An arginine sits on a loop of this target, beside another arginine and just ahead of a pair of lysines. This basic stretch and some nearby tyrosine-bearing helices form the site for an antibody Fv designed against a PadR family transcriptional regulator from Eubacteriales, possibly one domain of the full protein.

Target sequence: MELKLEQQFKKGALEMVLLSLIARQRSYGYELISRLQREGGGLFQETKEGTLYPILYRLEDEGLIESELASDSGRRVKKYYQITDLGLSALTERKSFWQSYKKVIDRLLEDAL

Starting Fv: VH: QVQLVQSGGGLVKPGGSLRLSCAASGFNFRIFEMSWIRQAPGKGLEWVSDIFSLGEYTEYADFVKGRLTISRDNVKNSMYLHMNSLRVEDTAVYYCARVEHDALVWGQGTLVTVSA VL: EIVMTQSPGTLSLSPGETATLSCRASQMVDSNHLAWYQQRRGQAPRLLIYGASNRDTDTPDRFRGSGSGTDFILTISRLEPEDFAVYYCQYSGTVPLTFGQGTKLEIK

Structure prediction before any mutation:
């Protein structure tokens, strides 16, 4: 069961998380879903192709990632995504904003109790 | 709900041609890779062909290269299998399928019978 | 080409029993590309398991996939009448994509 509040937070973070995963290692779509599920501690367990691919298409349209058709030896051709220089700059900016945002929010929440 | 509705099958003589259609609804068709699989009467499943979400890449089983052509129309949310130079051994139920998690979500199937 | 060999060819059981179906690959494979399908008589195949062990959304929890490398297992606990069907494994990690020859699960 996924709470509406959790969905709102996840929506805001998923694009940045995908960009970070692609920056660390180029991947195809199903592989990204698998990496999210493995590394996300249950938080992204319900992320599906229908949610993932629109984000990938938007990131590619914005020039933050690019794609190529490739195969490993003996494997199927897949469409791999890799980060661009513009994407690395965007990721750096988004990570910096997140750190500032988190710092302010944590301070405000600490005083509530 | 997700639906794959197939049409275009039937009886054809050896050497003949046929076009199978697969109409998609209930999901964003253009983001999914699609596939054709066949099953001869009383036999197992056999992969035929795949097509990527924008039609930018196709792959075929060795036995069908040059005779069968996969295509898609993302405006009409439809996928096709163009079949030429048909042989008796091509007689089968042909399934279209959406690729998800590198696995298949199947349509209802369309019978193609190739008989003199 | 990776050949998928299923055993047994036919398995005769009664409702309520547990079925164990085997699928062996001809060489080491990536379990992320291993799937299981159910085909009832006169129907299209239905996805049960993807990535060797992940149940599809509509798959009852009595269906469990396991295995890695060359040996994969589908276990069906507390068999229901509707579970008596043909089951196929599939490997999609290489071209050509291949299916096992099927296991027919029939009522005793």
């Amino acid at each position: 069961m996924e709470l509406k509040l959790e969905q709102q937070f996840k929506k805001g973070a998923l694009e940045m998380v995908l960009l970070s995963l692609i920056a660390r290692q180029r991947s195809y779509g199903y592989e990204l879903i698998s990496r999210l599920q493995r590394e996300g501690g249950g938080l992204f367990q319900e992320t599906k192709e229908g949610t993932l691919y629109p984000i990938l298409y938007r990131l590619e349209d914005e020039g933050l990632i690019e794609s190529e058709l490739a195969s490993d030896s003996g494997r199927r051709v897949k469409k791999y995504y890799q980060i661009t220089d513009l994407g690395l700059s965007a990721l750096t900016e988004r990570k910096s904003f997140w750190q500032s945002y988190k710092k302010v929010i944590d301070r405000l929440l600490e005083d509530a109790l | 709900q997700v639906q794959l509705v197939q049409s275009g099958g039937g009886l054809v003589k050896p050497g003949g041609s046929l076009r199978l259609s697969c109409a998609a609804s209930g999901f964003n068709f253009r983001i999914f890779e699609m596939s054709w699989i066949r099953q001869a009467p009383g036999k197992g499943l056999e992969w035929v062909s795949d097509i990527f979400s924008l039609g930018e890449y196709t792959e075929y089983a060795d036995f069908v290269k040059g005779r069968l052509t996969i295509s898609r129309d993302n405006v009409k949310n439809s996928m096709y299998l163009h079949m030429n130079s048909l042989r008796v051994e091509d007689t089968a139920v042909y399934y279209c399928a959406r690729v998800e998690h590198d696995a298949l979500v199947w349509g209802q199937g369309t019978l193609v019978t190739v008989s003199a | 080409e990776i050949v998928m060999t299923q055993s047994p060819g036919t398995l005769s059981l009664s409702p309520g029993e547990t079925a164990t179906l085997s699928c062996r690959a001809s060489q080491m494979v990536d379990s992320n590309h291993l799937a299981w399908y159910q085909q009832r008589r006169g129907q299209a195949p239905r996805l049960l398991i993807y990535g060797a062990s992940n149940r599809d959304t509509d798959t009852p929890d009595r269906f469990r996939g396991s295995g890695s490398g060359t040996d994969f297992i589908l276990t069906i606990s507390r068999l229901e009448p509707e579970d008596f069907a043909v089951y196929y494994c599939q490997y999609s990690g290489t071209v050509p994509l291949t299916f096992g020859q099927g296991t027919k699960l029939e009522i005793k």

No design here was made or assayed; structures and binding effects alike are computed. Binder residues are marked HC (heavy chain) or LC (light chain), unmarked residues belong to the target, and numbering is sequential along each chain. Every variant is built on and compared with the baseline, the best design so far, which stays in place unless a variant beats it.

## HC 52 and LC 92

What does HC F52V + LC S92Q do? The pair is predicted to be severely damaging. HC Phe52, in CDR-H2, had rested against Leu69, Val77 and Lys78, while LC Ser92, in CDR-L3, made a backbone hydrogen bond to Arg76. The variant cannot be placed reliably on the target, and neither mutation can be blamed alone.

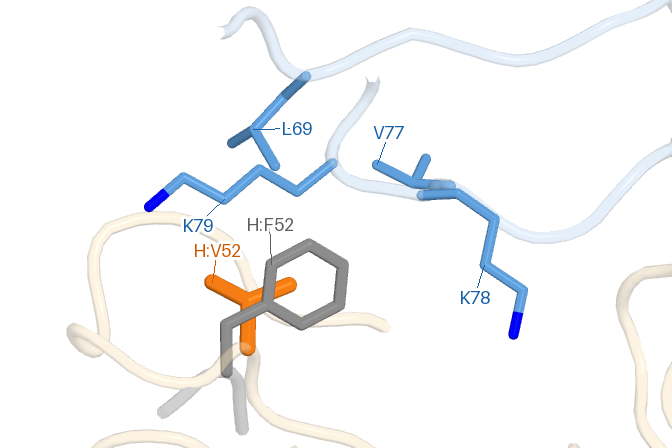
HC F52V near Leu69, Val77, Lys78 and Lys79, with the old side chain gray, the new one orange and target residues blue. Here and below, any dashes link polar atoms that lie close in one sampled model; a bond that most other predictions lack is treated as absent in the text.

## Tryptophan at HC 102

How does HC D102W fare in CDR-H3? It comes out behind in the prediction. The aspartate lay against Tyr30 and formed a salt bridge with Lys78. Tryptophan reaches Tyr28, Tyr30, Arg76 and Lys78 but cannot pair charges, and LC Asn32 loses its backbone hydrogen bond to Tyr30. Wider contact apparently does not repay those losses.

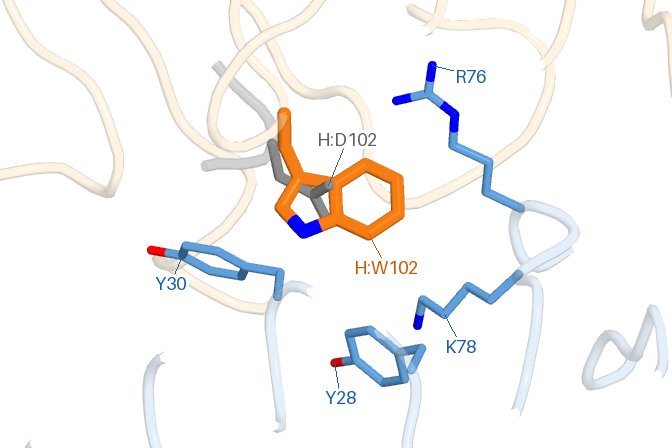
HC D102W with Tyr28, Tyr30, Arg76 and Lys78.

## Methionine at LC 50

What about LC Y50M, in the framework? This is computed to be unfavorable. The tyrosine only grazes Tyr30, and methionine makes no consistent contact with the target. So small a contact change does little to explain the result.

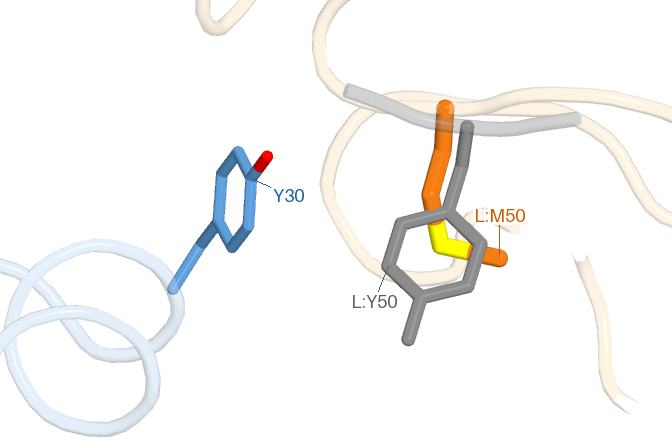
LC Y50M beside Tyr30.

## Glutamine at HC 102

Can glutamine replace aspartate in HC D102Q? The swap is expected to reduce affinity. Glutamine stays against Tyr30 and hydrogen-bonds to Arg76 and Lys78. LC His33 also bonds to Lys78, while HC His101 stops packing against Glu49. Neutral hydrogen bonds seem a poor substitute for the salt bridge.

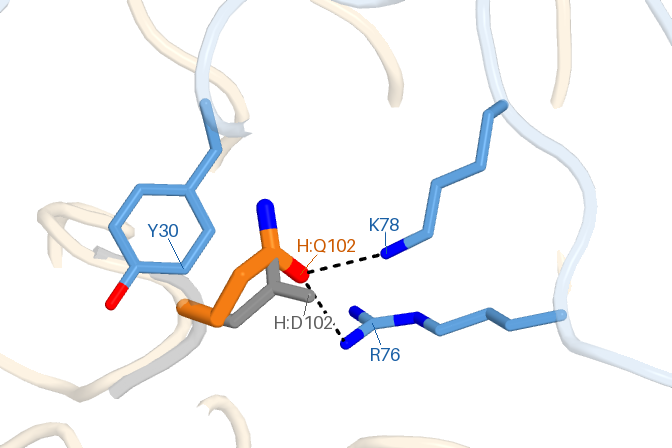
HC D102Q with Tyr30, Arg76 and Lys78.

## Tyrosine at HC 52

What does the added hydroxyl of HC F52Y bring? The mutation is predicted to be deleterious. Tyrosine keeps Leu69 and hydrogen-bonds to the Val77 backbone, but no longer packs against Val77 or Lys78. Elsewhere, LC Asn32 settles onto Tyr30 and HC His101 loses packing with Glu49. The polar group may disturb a close, largely nonpolar fit.

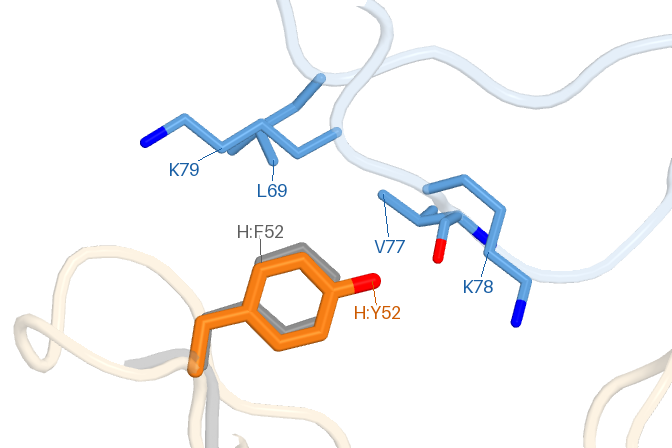
HC F52Y with Leu69, Val77, Lys78 and Lys79.

## Tryptophan at HC 52

Is there room for HC F52W? It comes out far behind in the prediction. No dependable binding arrangement emerges, so there are no new contacts to inspect. Together with the tyrosine result, this suggests that the surface of Leu69, Val77 and Lys78 suits phenylalanine's particular size and shape.

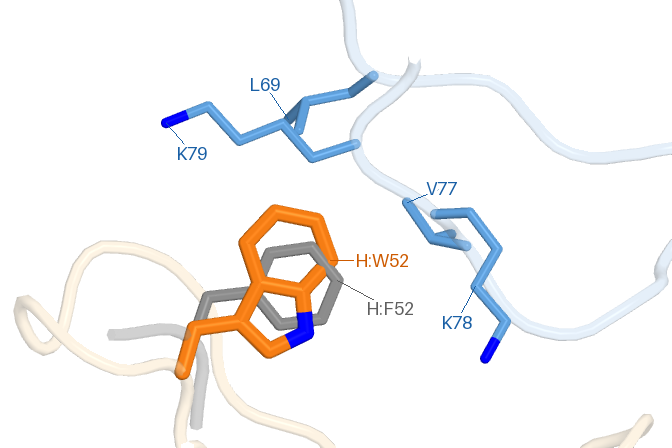
HC F52W near Leu69, Val77, Lys78 and Lys79.

## Valine at HC 102

How does the small, nonpolar replacement HC D102V do? It is predicted to be damaging. Valine keeps the Tyr30 contact but gives up the salt bridge, even as LC His33 gains a hydrogen bond to Lys78. Tryptophan, glutamine and valine all remove the charge, which suggests that Lys78 benefits from an acidic partner in this baseline.

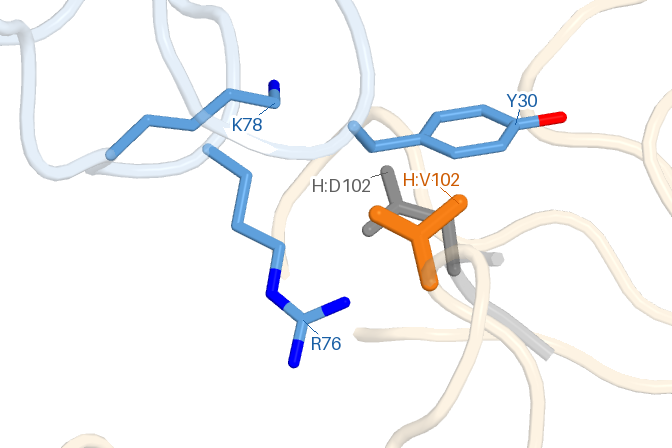
HC D102V with Tyr30, Arg76 and Lys78.

## HC 32 and LC 50

What comes of HC F32L + LC Y50D? The combination is computed to be unfavorable. In CDR-H1, leucine leans on Glu49 as phenylalanine did. LC Asp50, like the tyrosine, only brushes Tyr30, and LC Val95 gains contact with Arg76. These contacts do not explain the decline or assign it to either mutation.

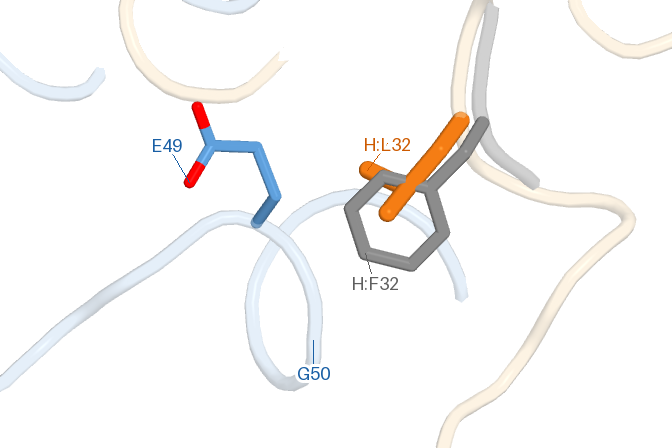
HC F32L with Glu49 and Gly50.

## Aspartate at LC 93

What happens with LC G93D in CDR-L3? It is expected to enhance affinity, and it becomes the baseline. Glycine offered only a backbone-to-backbone hydrogen bond with Arg76. Aspartate lies against Arg75, forms salt bridges with Arg75 and Lys78, and hydrogen-bonds to the Arg76 backbone. A carboxylate among these positive charges plausibly drives the gain.

The surroundings shift too. HC Arg30 now packs against Tyr57, LC His33 against Tyr28 and LC Val95 against Arg76. HC Asp102 gives up its Lys78 salt bridge, LC Ser92 its bond to Arg76, and HC His101 its packing with Glu49.

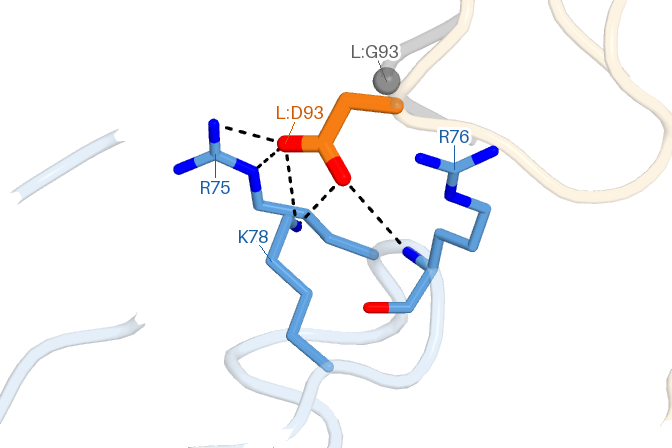
LC G93D with Arg75, Arg76 and Lys78.

## Methionine at LC 93

Does LC D93M change the picture? It is predicted to be neutral, so aspartate stays. Methionine trades the salt bridges for packing against Tyr28, Arg75 and Lys78, with a backbone-to-backbone bond to Arg76. HC Asp102 recovers its salt bridge to Lys78 and LC Ser92 its bond to Arg76. That compensation may be why the charge at LC 93 is dispensable.

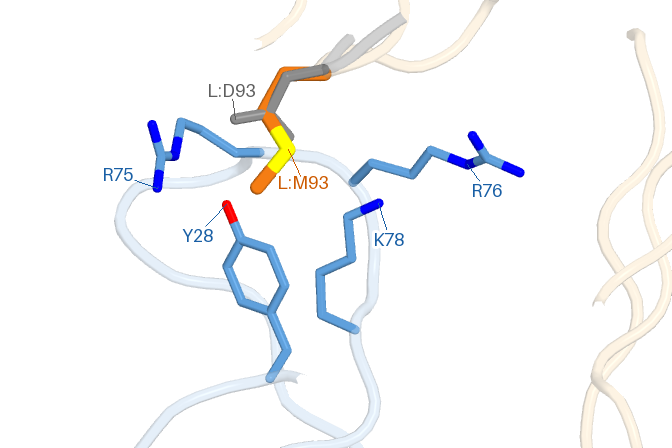
LC D93M with Tyr28, Arg75, Arg76 and Lys78.

## HC 30 and HC 31

How does CDR-H1 respond to HC R30E + HC I31F? The pair is predicted to be advantageous, and both mutations join the baseline. Glutamate keeps the backbone hydrogen bond to Tyr57 but loses arginine's packing there. Isoleucine touched Gly50, Tyr53 and Tyr57, whereas phenylalanine covers Tyr53, Pro54 and Tyr57. A ring could suit this helix face, and an acid the site's overall positive charge, but their contributions are not separated.

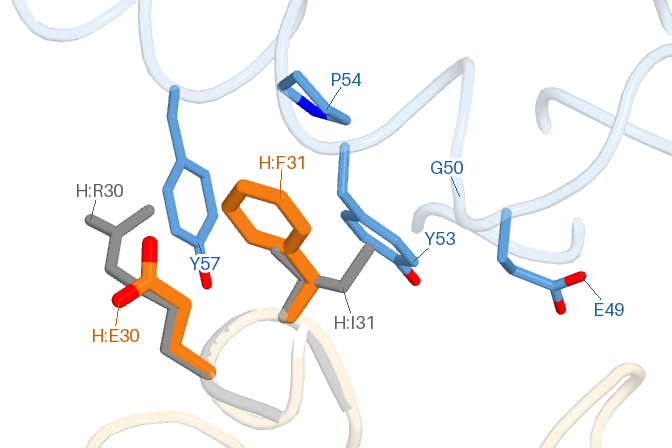
HC R30E + HC I31F with Glu49, Gly50, Tyr53, Pro54 and Tyr57.

## Isoleucine at LC 33

What is the effect of LC H33I in CDR-L1? It is computed to be strongly unfavorable. Histidine hydrogen-bonded to Tyr28 and nestled against Tyr28 and Tyr30, while isoleucine scarcely reaches Tyr28. HC Asp102 regains its Lys78 salt bridge, and LC Asp93 now bonds to Arg76 through its own backbone. Neither seems to make up for losing a flat, polar ring beside the tyrosines.

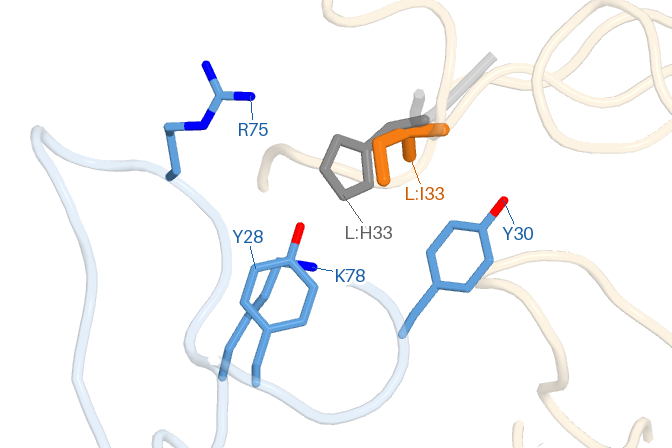
LC H33I with Tyr28, Tyr30, Arg75 and Lys78.

## Methionine at HC 101

Where does HC H101M in CDR-H3 land? It comes out ahead in the prediction and is carried forward. Methionine retains the Tyr30 contact and the backbone hydrogen bond to Glu49. It drops histidine's side-chain bond to Glu49 but reaches Ile33 and Lys48. Its flexible, nonpolar chain probably fits this patch well enough to outweigh the lost bond.

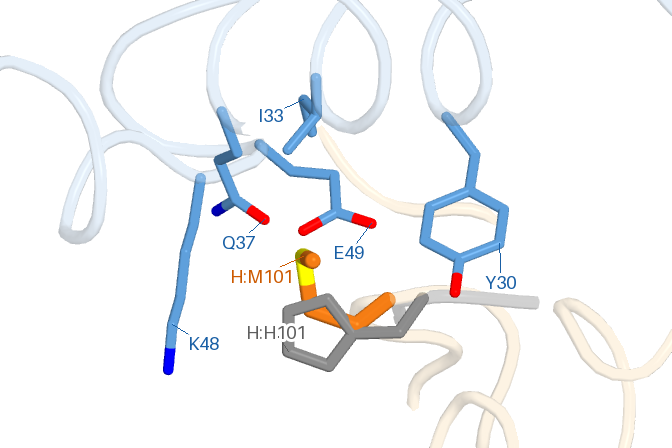
HC H101M with Tyr30, Ile33, Gln37, Lys48 and Glu49.

## Isoleucine at HC 31

What does the reversion HC F31I show? It is predicted to be tolerated, with no clear gain, so phenylalanine remains. Isoleucine touches Gly50 and Tyr53 in place of Tyr53, Pro54 and Tyr57, and HC Leu54 slips off Tyr57. The ring appears optional here, which cautions against crediting it for the earlier paired gain.

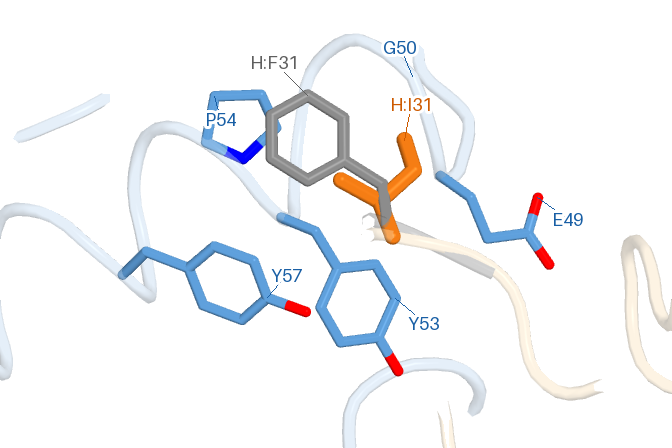
HC F31I with Glu49, Gly50, Tyr53, Pro54 and Tyr57.

## Leucine at LC 32

Does LC N32L matter in CDR-L1? Predicted affinity stays about level, and the baseline stands. Leucine loses asparagine's side-chain hydrogen bonds to Tyr30 and Ser34, but packs against both and keeps the backbone bond to Tyr30. HC Met101 adds its own backbone bond to Tyr30. Polar and nonpolar contacts seem interchangeable at this spot.

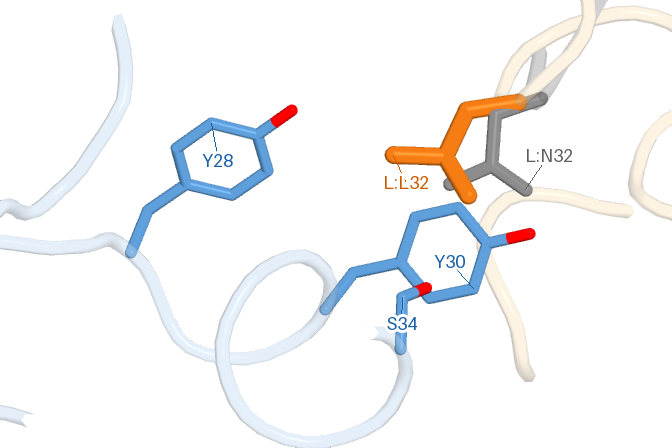
LC N32L with Tyr28, Tyr30 and Ser34.

## Leucine at HC 56

And HC E56L, in CDR-H2? This mutation is expected to reduce affinity. Glutamate formed a salt bridge with Lys79, whereas leucine finds no lasting partner. HC Glu30 and HC Leu54 also lose Tyr57, HC Phe32 moves from Glu49 to Tyr53, and HC Glu100 picks up Lys48 and the Gly50 backbone. The salt bridge may help hold this side of the Fv in position.

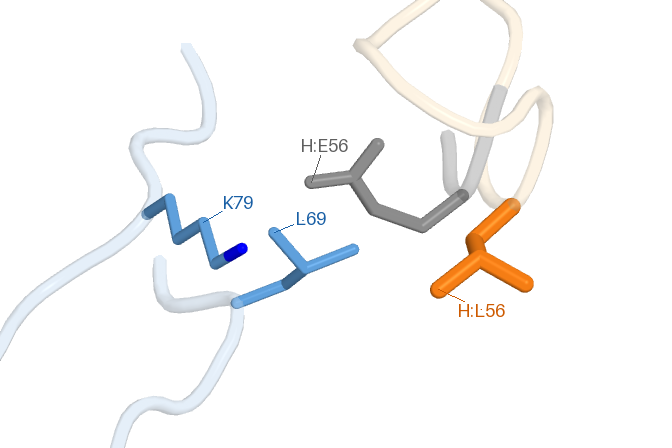
HC E56L with Leu69 and Lys79.

## HC 31 and HC 102

What follows from HC F31N + HC D102S? Together they are predicted to be neutral and are not kept. Asparagine holds Tyr53 and Pro54 but not Tyr57, and serine touches Tyr30 as aspartate did. HC Met101 gains a backbone bond to Tyr30, while LC Asn32 loses its side-chain bonds to Tyr30 and Ser34. With LC Asp93 now pairing with Lys78, the charge at HC 102 may matter less than before.

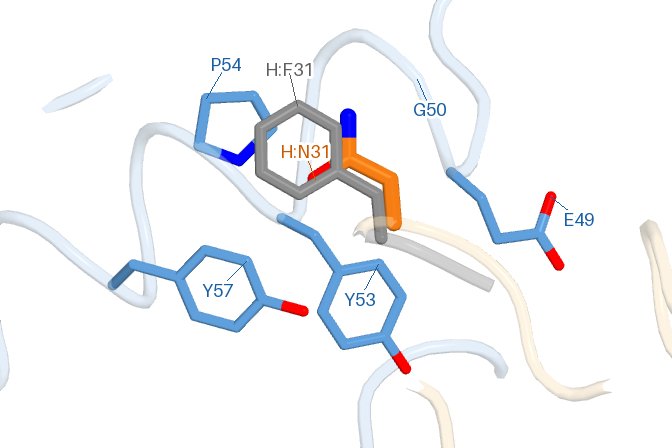
HC F31N with Glu49, Gly50, Tyr53, Pro54 and Tyr57.

## HC 50 and LC 51

How about HC D50Y + LC G51D, in CDR-H2 and CDR-L2? The pair comes out roughly even in the prediction, leaving the baseline unchanged. HC Tyr50 swaps a salt bridge with Arg76 for packing against it, and LC Asp51 skims Tyr30 as glycine did. LC Asp93 gains a backbone-to-backbone bond with Arg76, while LC Asn32 and LC His33 lose their side-chain hydrogen bonds. Packing may stand in for charge here, though the two mutations could also offset each other.

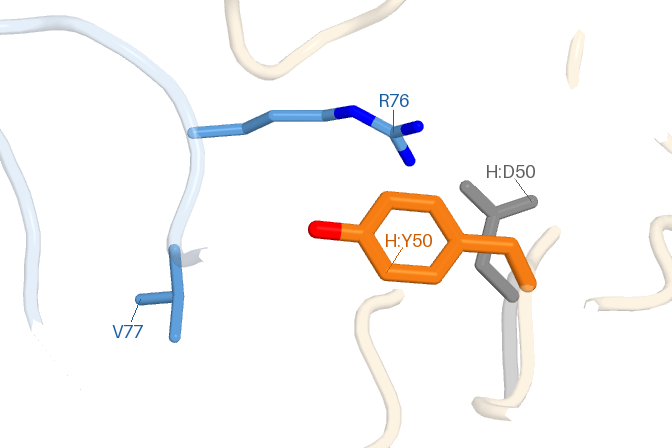
HC D50Y with Arg76 and Val77.

## The resulting Fv

The best design overall carries HC R30E + HC I31F + HC H101M + LC G93D. It comes out far ahead of the start in the prediction, with a confidently modelled interface.

Final Fv: VH: QVQLVQSGGGLVKPGGSLRLSCAASGFNFEFFEMSWIRQAPGKGLEWVSDIFSLGEYTEYADFVKGRLTISRDNVKNSMYLHMNSLRVEDTAVYYCARVEMDALVWGQGTLVTVSA VL: EIVMTQSPGTLSLSPGETATLSCRASQMVDSNHLAWYQQRRGQAPRLLIYGASNRDTDTPDRFRGSGSGTDFILTISRLEPEDFAVYYCQYSDTVPLTFGQGTKLEIK

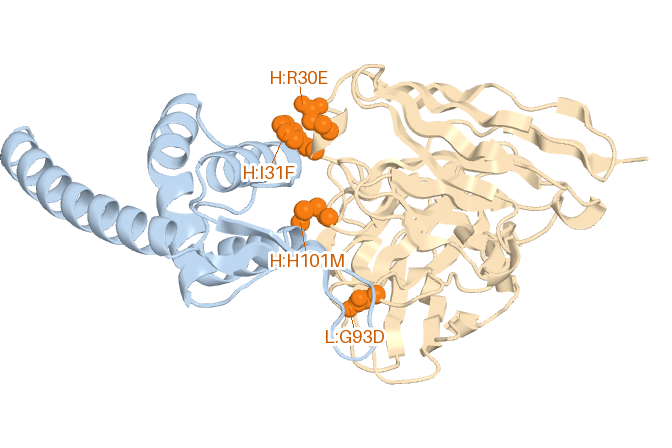
The whole final complex, with the target pale blue, the binder pale orange and side chains that differ from the start as orange spheres.

## What this target wants

The predictions favor acidic partners along the basic stretch, especially HC Glu56 for Lys79 and an acid within reach of Lys78, supplied by either LC Asp93 or HC Asp102. In the final model, LC Asp30 and LC Asp93 also pair with Arg75, and HC Glu33 and HC Asp50 with Arg76.

They also favor specific shapes: phenylalanine at HC 52 against Leu69, Val77 and Lys78, histidine at LC 33 against Tyr28 and Tyr30, and methionine at HC 101 reaching Tyr30, Ile33 and Lys48. HC 31 and LC 32 look more permissive.

The changes to avoid, on these predictions, are a larger or more polar ring at HC 52, isoleucine at LC 33, replacing LC Tyr50, and leaving Lys78 or Lys79 without a countercharge.